# A nanobody against a Streptomycetaceae DUF1918 protein

The surface in question comprised the target's N-terminal segment, neighbouring strands and a short glycine-rich loop, a mixture of hydrophobic and charged residues. The target was a DUF1918 domain-containing protein from Streptomycetaceae, and the binder a 125-residue nanobody. All structures and binding effects here were computed, so however plausible, they remain predictions.

Target sequence: MQRVMQTLEVMPDGVRRGDVIAVGGIPHRVRDVRELRGRRKRLEFEDGNVFVLGPWVAVKVARDRNAGGGPVRHWR

Starting nanobody: QVQLVESGGGSVQAGGSLRLSCAASGTTSSIKVMGWFRQAPGKEREGVAALYPEFGYTYYADSVKGRFTVSLDNAKNTVYLQMNSLKPEDTALYYCAAARRRINFGKDEDKYDYWGQGTQVTVSA

Predicted complex (target, then binder):
């Protein structure tokens, strides 16, 4: 059975490890999220690339439906 | 090293549905994106939908959003394109394509490594 992905629009504080975000039309999975000065968020992707979100910038993420429904911690 | 074989094409009246299949064989673990493309007579080939197996992430052309769904059966190494609410404008030769790199599904058409032979879809008014 294929993983079922759900598209959400979130603010930077809503981005989670394991979320998939398209940058330049190419999807990347978030490996780590750190807060920077000025309420910016530093997203590190599984491929090592980094993307910084400014405060108050909504982004579309694809999220595993199972990841959002249970008490299980998502570390992907 | 990867072979792609499309099937499931045919003729249907407007409003109908078809499901295309793209069976992959060979070193399929190397595939980072599977794309569906189509080309109508006298028109340029265009991207229709793509699936990134690593993430289960999908993209769709605006003209097919809400009507077409791409999915993957890992056990069969087969990607499906479920086409609902078909229109005469969907008439085209449909191709499956795959790339070993994570590329932009539509803008990087020239970077797909493997292509199927195509399967014809004809939608009558």
């Amino acid at each position: 059975m294929q993983r079922v992905m759900q598209t959400l629009e979130v603010m930077p504080d809503g981005v989670r490890r394991g979320d998939v975000i398209a940058v330049g039309g190419i999807p990347h999975r978030v490996r780590d999220v750190r807060e920077l000065r000025g309420r910016r968020k530093r997203l590190e992707f599984e491929d090592g690339n980094v993307f910084v979100l400014g405060p108050w910038v909504a982004v579309k993420v694809a999220r595993d439906r199972n990841a959002g429904g249970g008490p299980v911690r998502h570390w992907r | 090293q990867v072979q792609l074989v499309e099937s499931g094409g045919g003729s249907v009246q407007a409003g109908g549905s078809l499901r295309l299949s793209c069976a992959a064989s060979g070193t399929t673990s190397s595939i980072k994106v599977m794309g569906w493309f189509r080309q109508a007579p006298g028109k340029e080939r265009e991207g229709v939908a793509a699936l990134y197996p690593e993430f289960g992430y999908t993209y769709y052309a605006d003209s097919v959003k809400g009507r077409f769904t791409v999915s993957l059966d890992n056990a069969k190494n087969t990607v499906y394109l479920q086409m609902n609410s078909l229109k005469p404008e969907d008439t085209a030769l449909y191709y499956c394509a795959a790339a070993r790199r994570r590329i932009n599904f539509g803008k990087d058409e020239d970077k797909y490594d493997y292509w199927g032979q195509g399967t014809q879809v004809t939608v009558s008014a």

Numbering is sequential along each chain, rather than by an antibody scheme. Mutations were always in the nanobody, and each variant was compared with the working design, the best so far. The starting nanobody had no reliable modelled pose.

## The CDR2 and CDR3 loops

Glu54→His + Ile103→Val was predicted to impair binding. Neither this variant nor the start settled on the target, so no contact could explain the effect of these CDR2 and CDR3 mutations. Both were dropped.

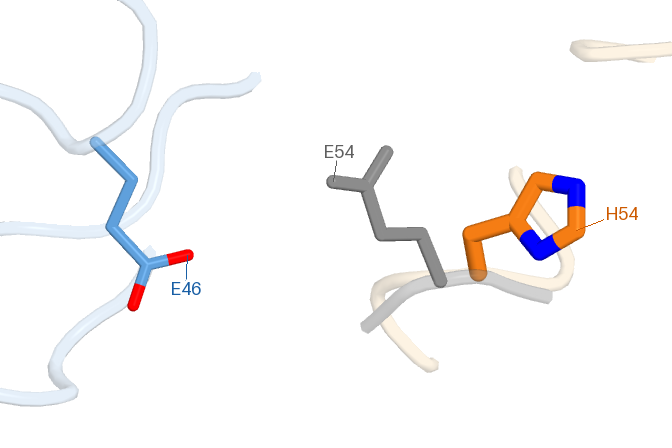
Glu54→His near target Glu46, with the old side chain gray, the new one orange and target residues blue. Dashes in these pictures mark polar contacts in a single prediction; a bond that most other predictions lack is treated as absent in the text.

With Gly56→Val + Tyr57→Arg, predicted affinity was lower. The pair added bulk to CDR2 and traded a ring for a charge, but the pose remained uncertain and the cause unclear. The start stayed in place.

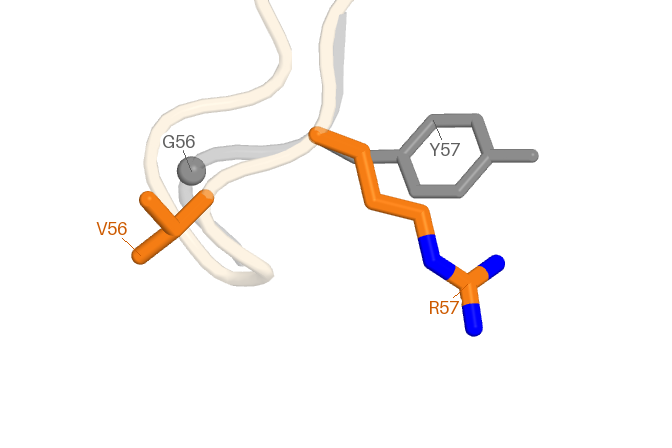
Gly56→Val + Tyr57→Arg, with the old binder laid onto the new pose and no target residue close enough to draw.

Gly56→Ala + Arg102→Leu gave a predicted gain and became the working design. A credible pose appeared, with Ala56 against target Met5 and CDR3 Leu102 grazing target Ile26. Small or nonpolar side chains plausibly suited these hydrophobic partners, though the credit could not be divided.

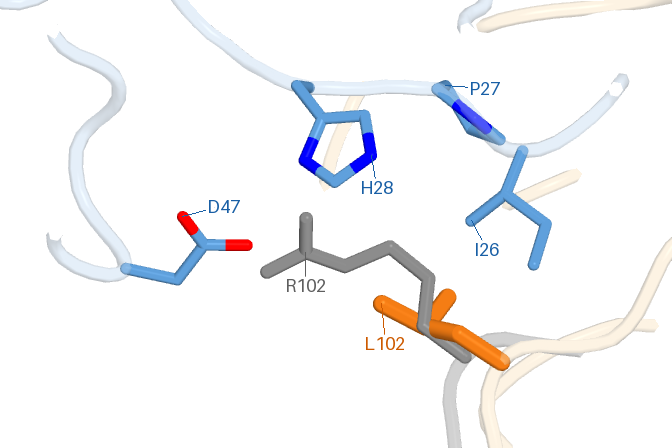
Arg102→Leu with target Ile26, Pro27, His28 and Asp47.

## The target's N-terminal segment

Ala56→Arg + Ala99→Ser was predicted to bind more tightly, and both mutations were kept. Where alanine had reached only target Met5, Arg56 lay along Gln2, Val4, Met5 and Asp64. It formed a salt bridge with Asp64, a hydrogen bond to the Arg3 backbone and a backbone-to-backbone hydrogen bond with Met5.

Nearby, the backbones of nanobody Pro53 and framework Leu72 gained hydrogen bonds to target Gln2, and nanobody Thr58 met target Val4. CDR3 position 99 made no lasting contact before or after. Arginine, with its long aliphatic stem and charged tip, was therefore the likelier contributor, although it was not tested alone.

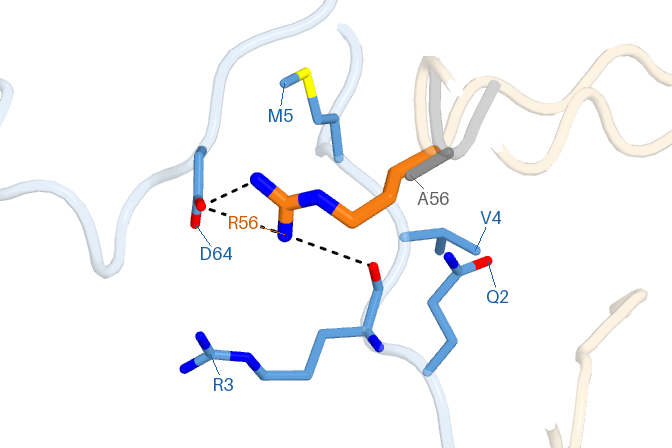
Ala56→Arg with target Gln2, Arg3, Val4, Met5 and Asp64.

## CDR2 and the surface around target Pro27

Phe55→Trp + Tyr57→Phe caused a large predicted loss. In the working design, Phe55 rested on target Val20, Pro27, His28 and Arg29, and Tyr57 on Val20, Pro27 and Ala62. The variant had no dependable pose despite keeping both positions aromatic. Tryptophan may have been too large, or the tyrosine hydroxyl may have mattered.

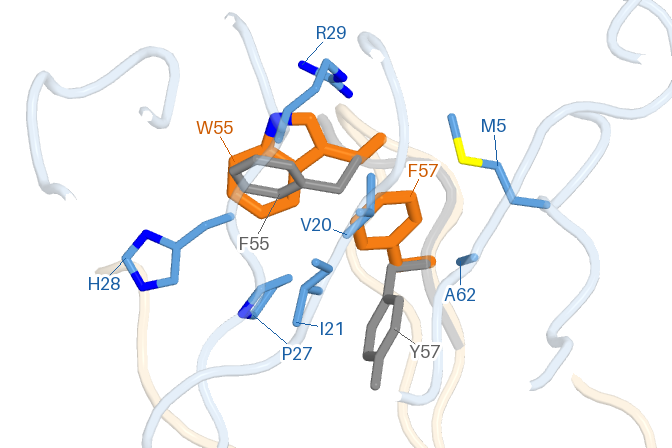
Phe55→Trp + Tyr57→Phe laid onto the earlier pose, with target residues including Val20, Pro27, Arg29 and Ala62.

Arg56→Pro + Tyr57→Lys was predicted to bind far more weakly. No trustworthy pose remained. Proline lacks both a backbone NH and a charge, so it could hardly reproduce the bonds of Arg56, while lysine probably made a poor cover for target Val20, Pro27 and Ala62.

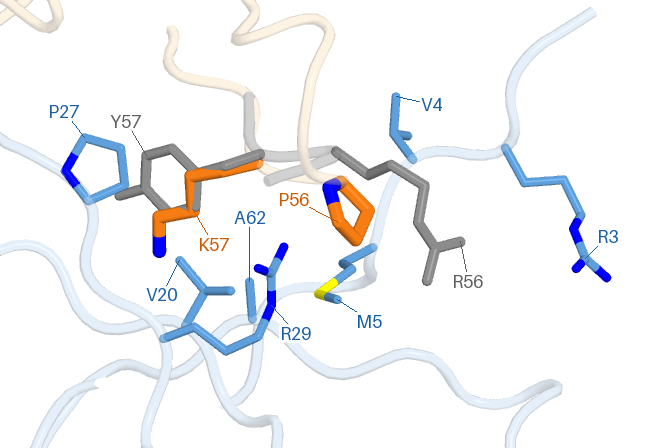
Arg56→Pro + Tyr57→Lys laid onto the earlier pose, with target residues including Arg3, Met5, Val20 and Pro27.

The modelled interface deteriorated sharply with Phe55→Trp + Arg56→Lys. Again there was no convincing pose. Lysine kept the charge that had paired with target Asp64, but offers fewer hydrogen-bonding options than arginine. Since tryptophan had also featured in an earlier loss, lysine could not be blamed on its own.

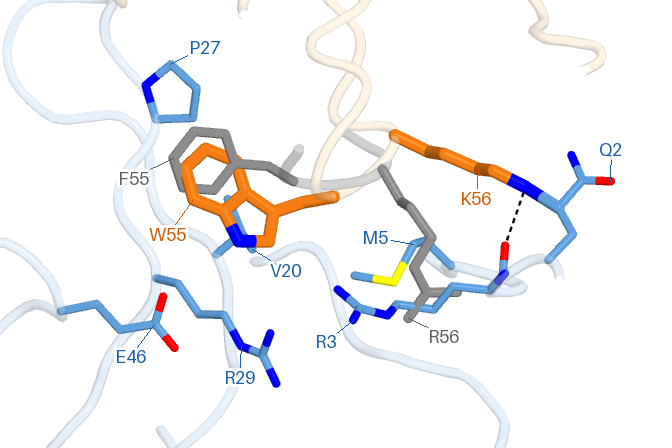
Phe55→Trp + Arg56→Lys with target residues including Arg3, Met5, Pro27 and Arg29.

For Phe55→Ile + Asn104→Thr, predicted affinity was much lower. CDR3 Asn104 had hydrogen-bonded to the backbone of target Gly24 and leaned on Gly25, but the variant had no settled placement. Threonine may have been too short for that bond, and branched isoleucine a poor substitute for a flat ring.

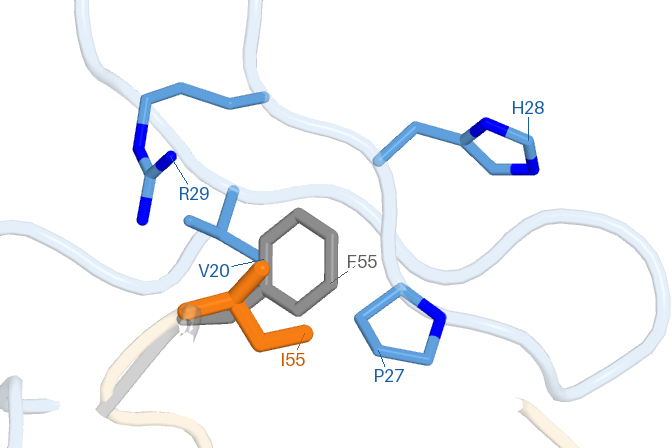
Phe55→Ile laid onto the earlier pose, with target Val20, Pro27, His28 and Arg29.

Glu54→Phe + Phe55→Ile also brought a large predicted loss. Glu54 had bonded to target Arg29 through its own backbone, which phenylalanine could in principle still do, yet the pose became unreliable. Moving the ring back one position apparently did not replace it at 55, though losing the acid may also have counted.

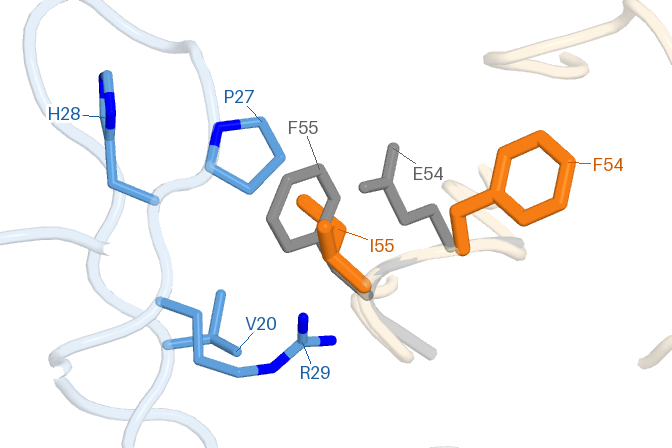
Glu54→Phe + Phe55→Ile laid onto the earlier pose, with target Val20, Pro27, His28 and Arg29.

## CDR3 and the rim of the site

Ile103→Val + Tyr112→Phe was predicted to improve binding and became the working design. Val103 brushed target Gly25 and Ile26 just as isoleucine had, and position 112 had no persistent target contact with either ring. The contacts did not explain the gain. Val103 had also been part of an earlier predicted loss, with a different partner and background.

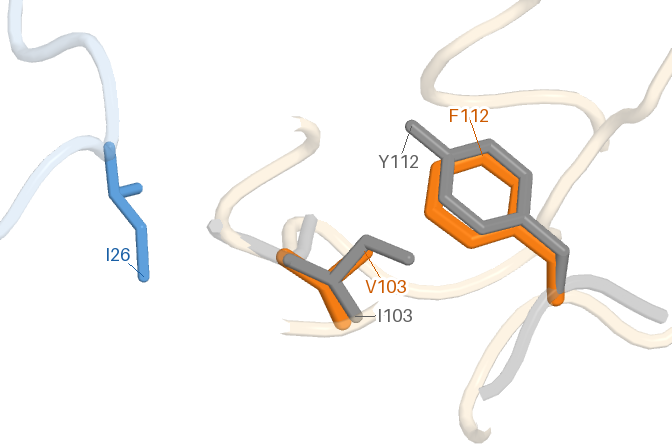
Ile103→Val + Tyr112→Phe with target Ile26.

## Across the strands and the N-terminal segment

Phe55→Arg + Tyr57→Gly was predicted to impair binding severely. Both rings over target Val20 and Pro27 were gone, and so was any well-defined pose. A charged chain and a residue with no side chain presumably could not cover this nonpolar patch.

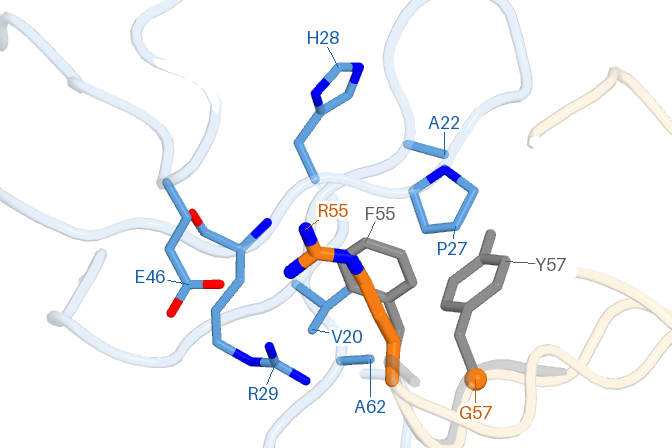
Phe55→Arg + Tyr57→Gly laid onto the earlier pose, with target residues including Val20, Pro27, Arg29 and Ala62.

With Arg56→Phe + Val103→Ile, the modelled interface deteriorated markedly. Phe56 lay against target Arg3 and Met5, but the Asp64 salt bridge and the hydrogen bonds of Arg56 disappeared. So did the links from nanobody Pro53 and Leu72 to target Gln2, and from Thr58 to target Val4. Ile103 still grazed target Ile26 and had been present in earlier working designs, which pointed to position 56 as the main cause.

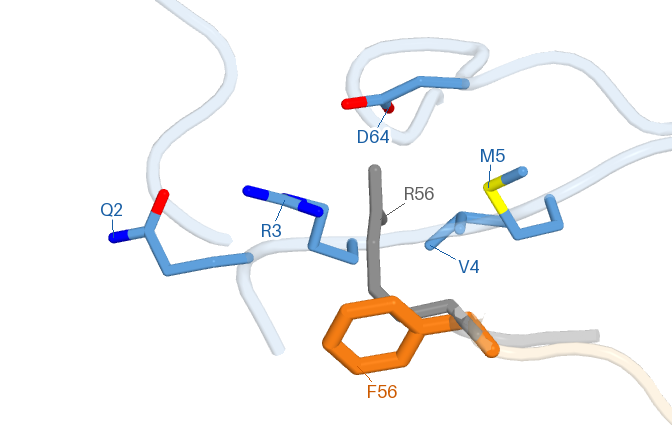
Arg56→Phe with target Gln2, Arg3, Val4, Met5 and Asp64.

Tyr57→Ser + Val103→Lys was predicted to bind much more weakly. The variant could not be placed with confidence. Serine kept a hydroxyl but lacked the ring that had covered target Val20, Pro27 and Ala62, and lysine introduced a charge where valine had skimmed target Ile26. Either could have been responsible.

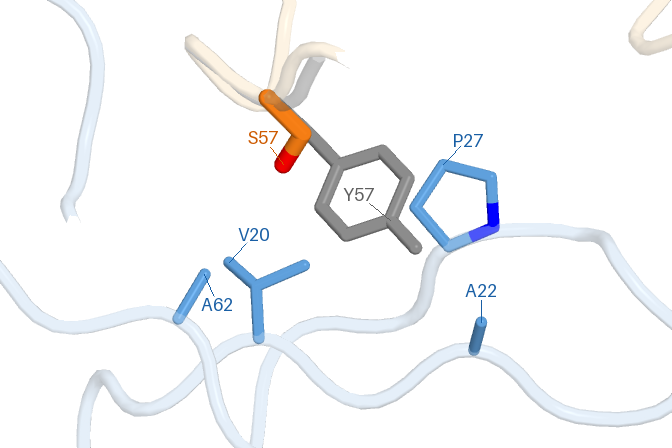
Tyr57→Ser laid onto the earlier pose, with target Val20, Ala22, Pro27 and Ala62.

Predicted affinity fell steeply with Glu54→Lys + Tyr57→Phe. Lys54 kept the backbone hydrogen bond to target Arg29, and Phe57 kept the same partners as tyrosine. The new feature was a close approach between two positive residues, nanobody Arg56 and target Arg3. Reversing a charge beside this arginine-bearing surface may have added repulsion, but a cost from the missing hydroxyl could not be excluded.

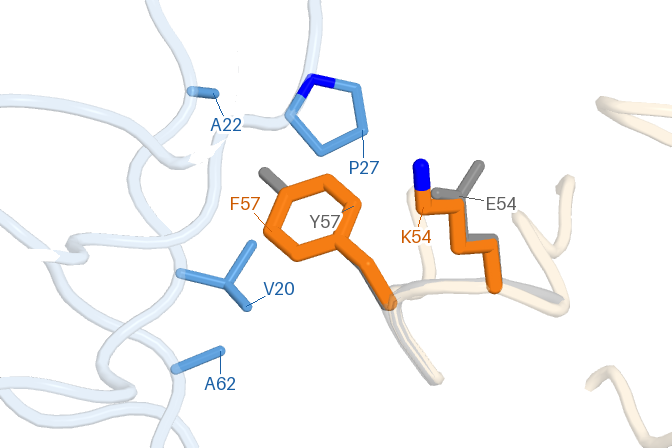
Glu54→Lys + Tyr57→Phe with target Val20, Ala22, Pro27 and Ala62.

Pro53→Ser + Tyr57→Phe produced a large predicted loss. The backbone of Pro53 had bonded to target Gln2, whereas this variant had no reliable pose. Serine may have loosened a loop shape that proline held. However, every variant carrying Phe57 had fared badly, so that mutation was suspect too.

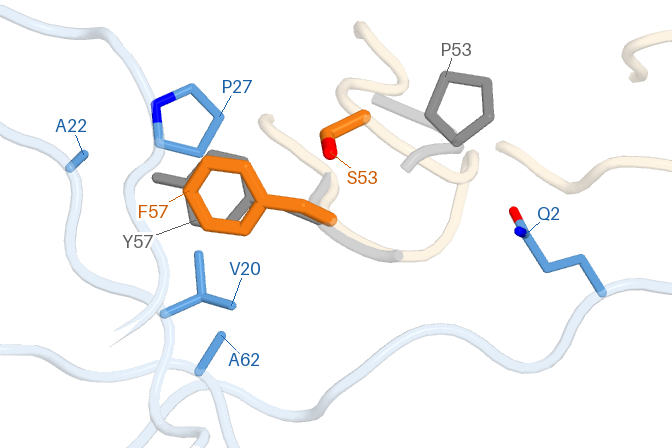
Pro53→Ser + Tyr57→Phe laid onto the earlier pose, with target residues including Gln2, Val20, Pro27 and Ala62.

Pro53→Leu + Arg56→Asn was predicted to bind far more weakly. Asn56 still touched target Met5 and bonded to the Arg3 backbone, but this shorter, neutral residue made no salt bridge with Asp64. Leu53 made no lasting contact. Nanobody Thr58, Leu72 and Asp73 also lost touch with target Val4, Gln2 and Met1, respectively, suggesting a looser hold on the whole N-terminal segment.

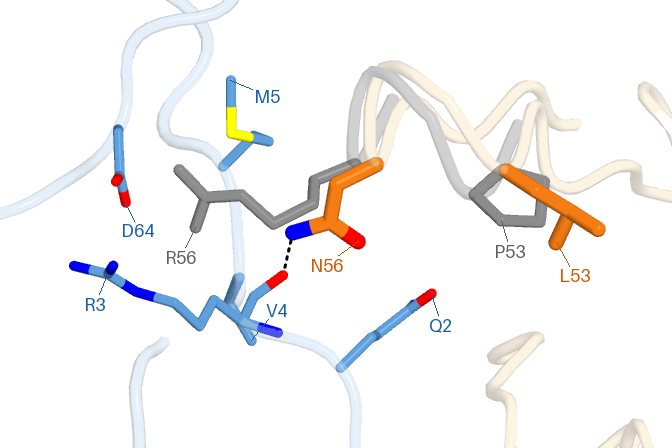
Pro53→Leu + Arg56→Asn with target Gln2, Arg3, Val4, Met5 and Asp64.

## The whole interface

The best design carried Gly56→Arg + Ala99→Ser + Arg102→Leu + Ile103→Val + Tyr112→Phe. Its predicted affinity was far higher than that of the start, and its modelled interface was moderately confident.

Final nanobody: QVQLVESGGGSVQAGGSLRLSCAASGTTSSIKVMGWFRQAPGKEREGVAALYPEFRYTYYADSVKGRFTVSLDNAKNTVYLQMNSLKPEDTALYYCAASRRLVNFGKDEDKFDYWGQGTQVTVSA

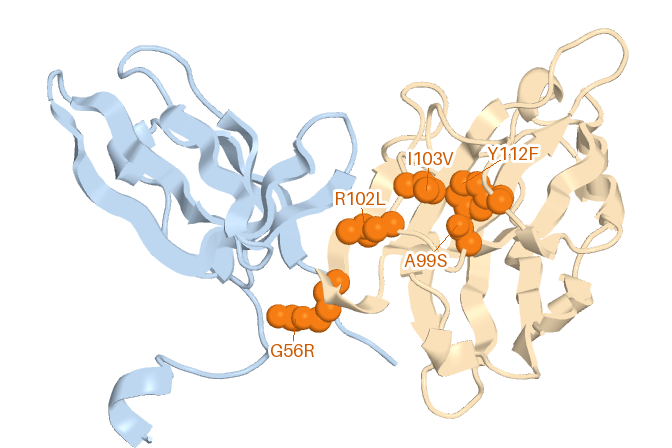
The final complex, with the target pale blue, the binder pale orange and side chains that differ from the start as orange spheres.

The predictions favored an interface carried by CDR2. At position 56 they favored arginine, which could lie along the target's N-terminal segment, bond to its backbone and pair with Asp64. Nanobody Pro53 and Thr58, with framework Leu72, Asp73 and Tyr80, held the same segment. Over target Val20 and Pro27, the preferred cover was the aromatic pair Phe55 and Tyr57, with Tyr52 also against Pro27 and acidic Glu54 beside target Arg29. In CDR3, the models favored nonpolar Leu102 on target Ile26 and Pro27, and the amide residue Asn104 at target Gly24 and Gly25.

The changes to avoid, on these predictions, were replacing Pro53 or Arg56, putting a positive charge at 54, and altering either ring at 55 and 57, even conservatively. Because every mutation came with a partner, these preferences remained inferences about individual positions.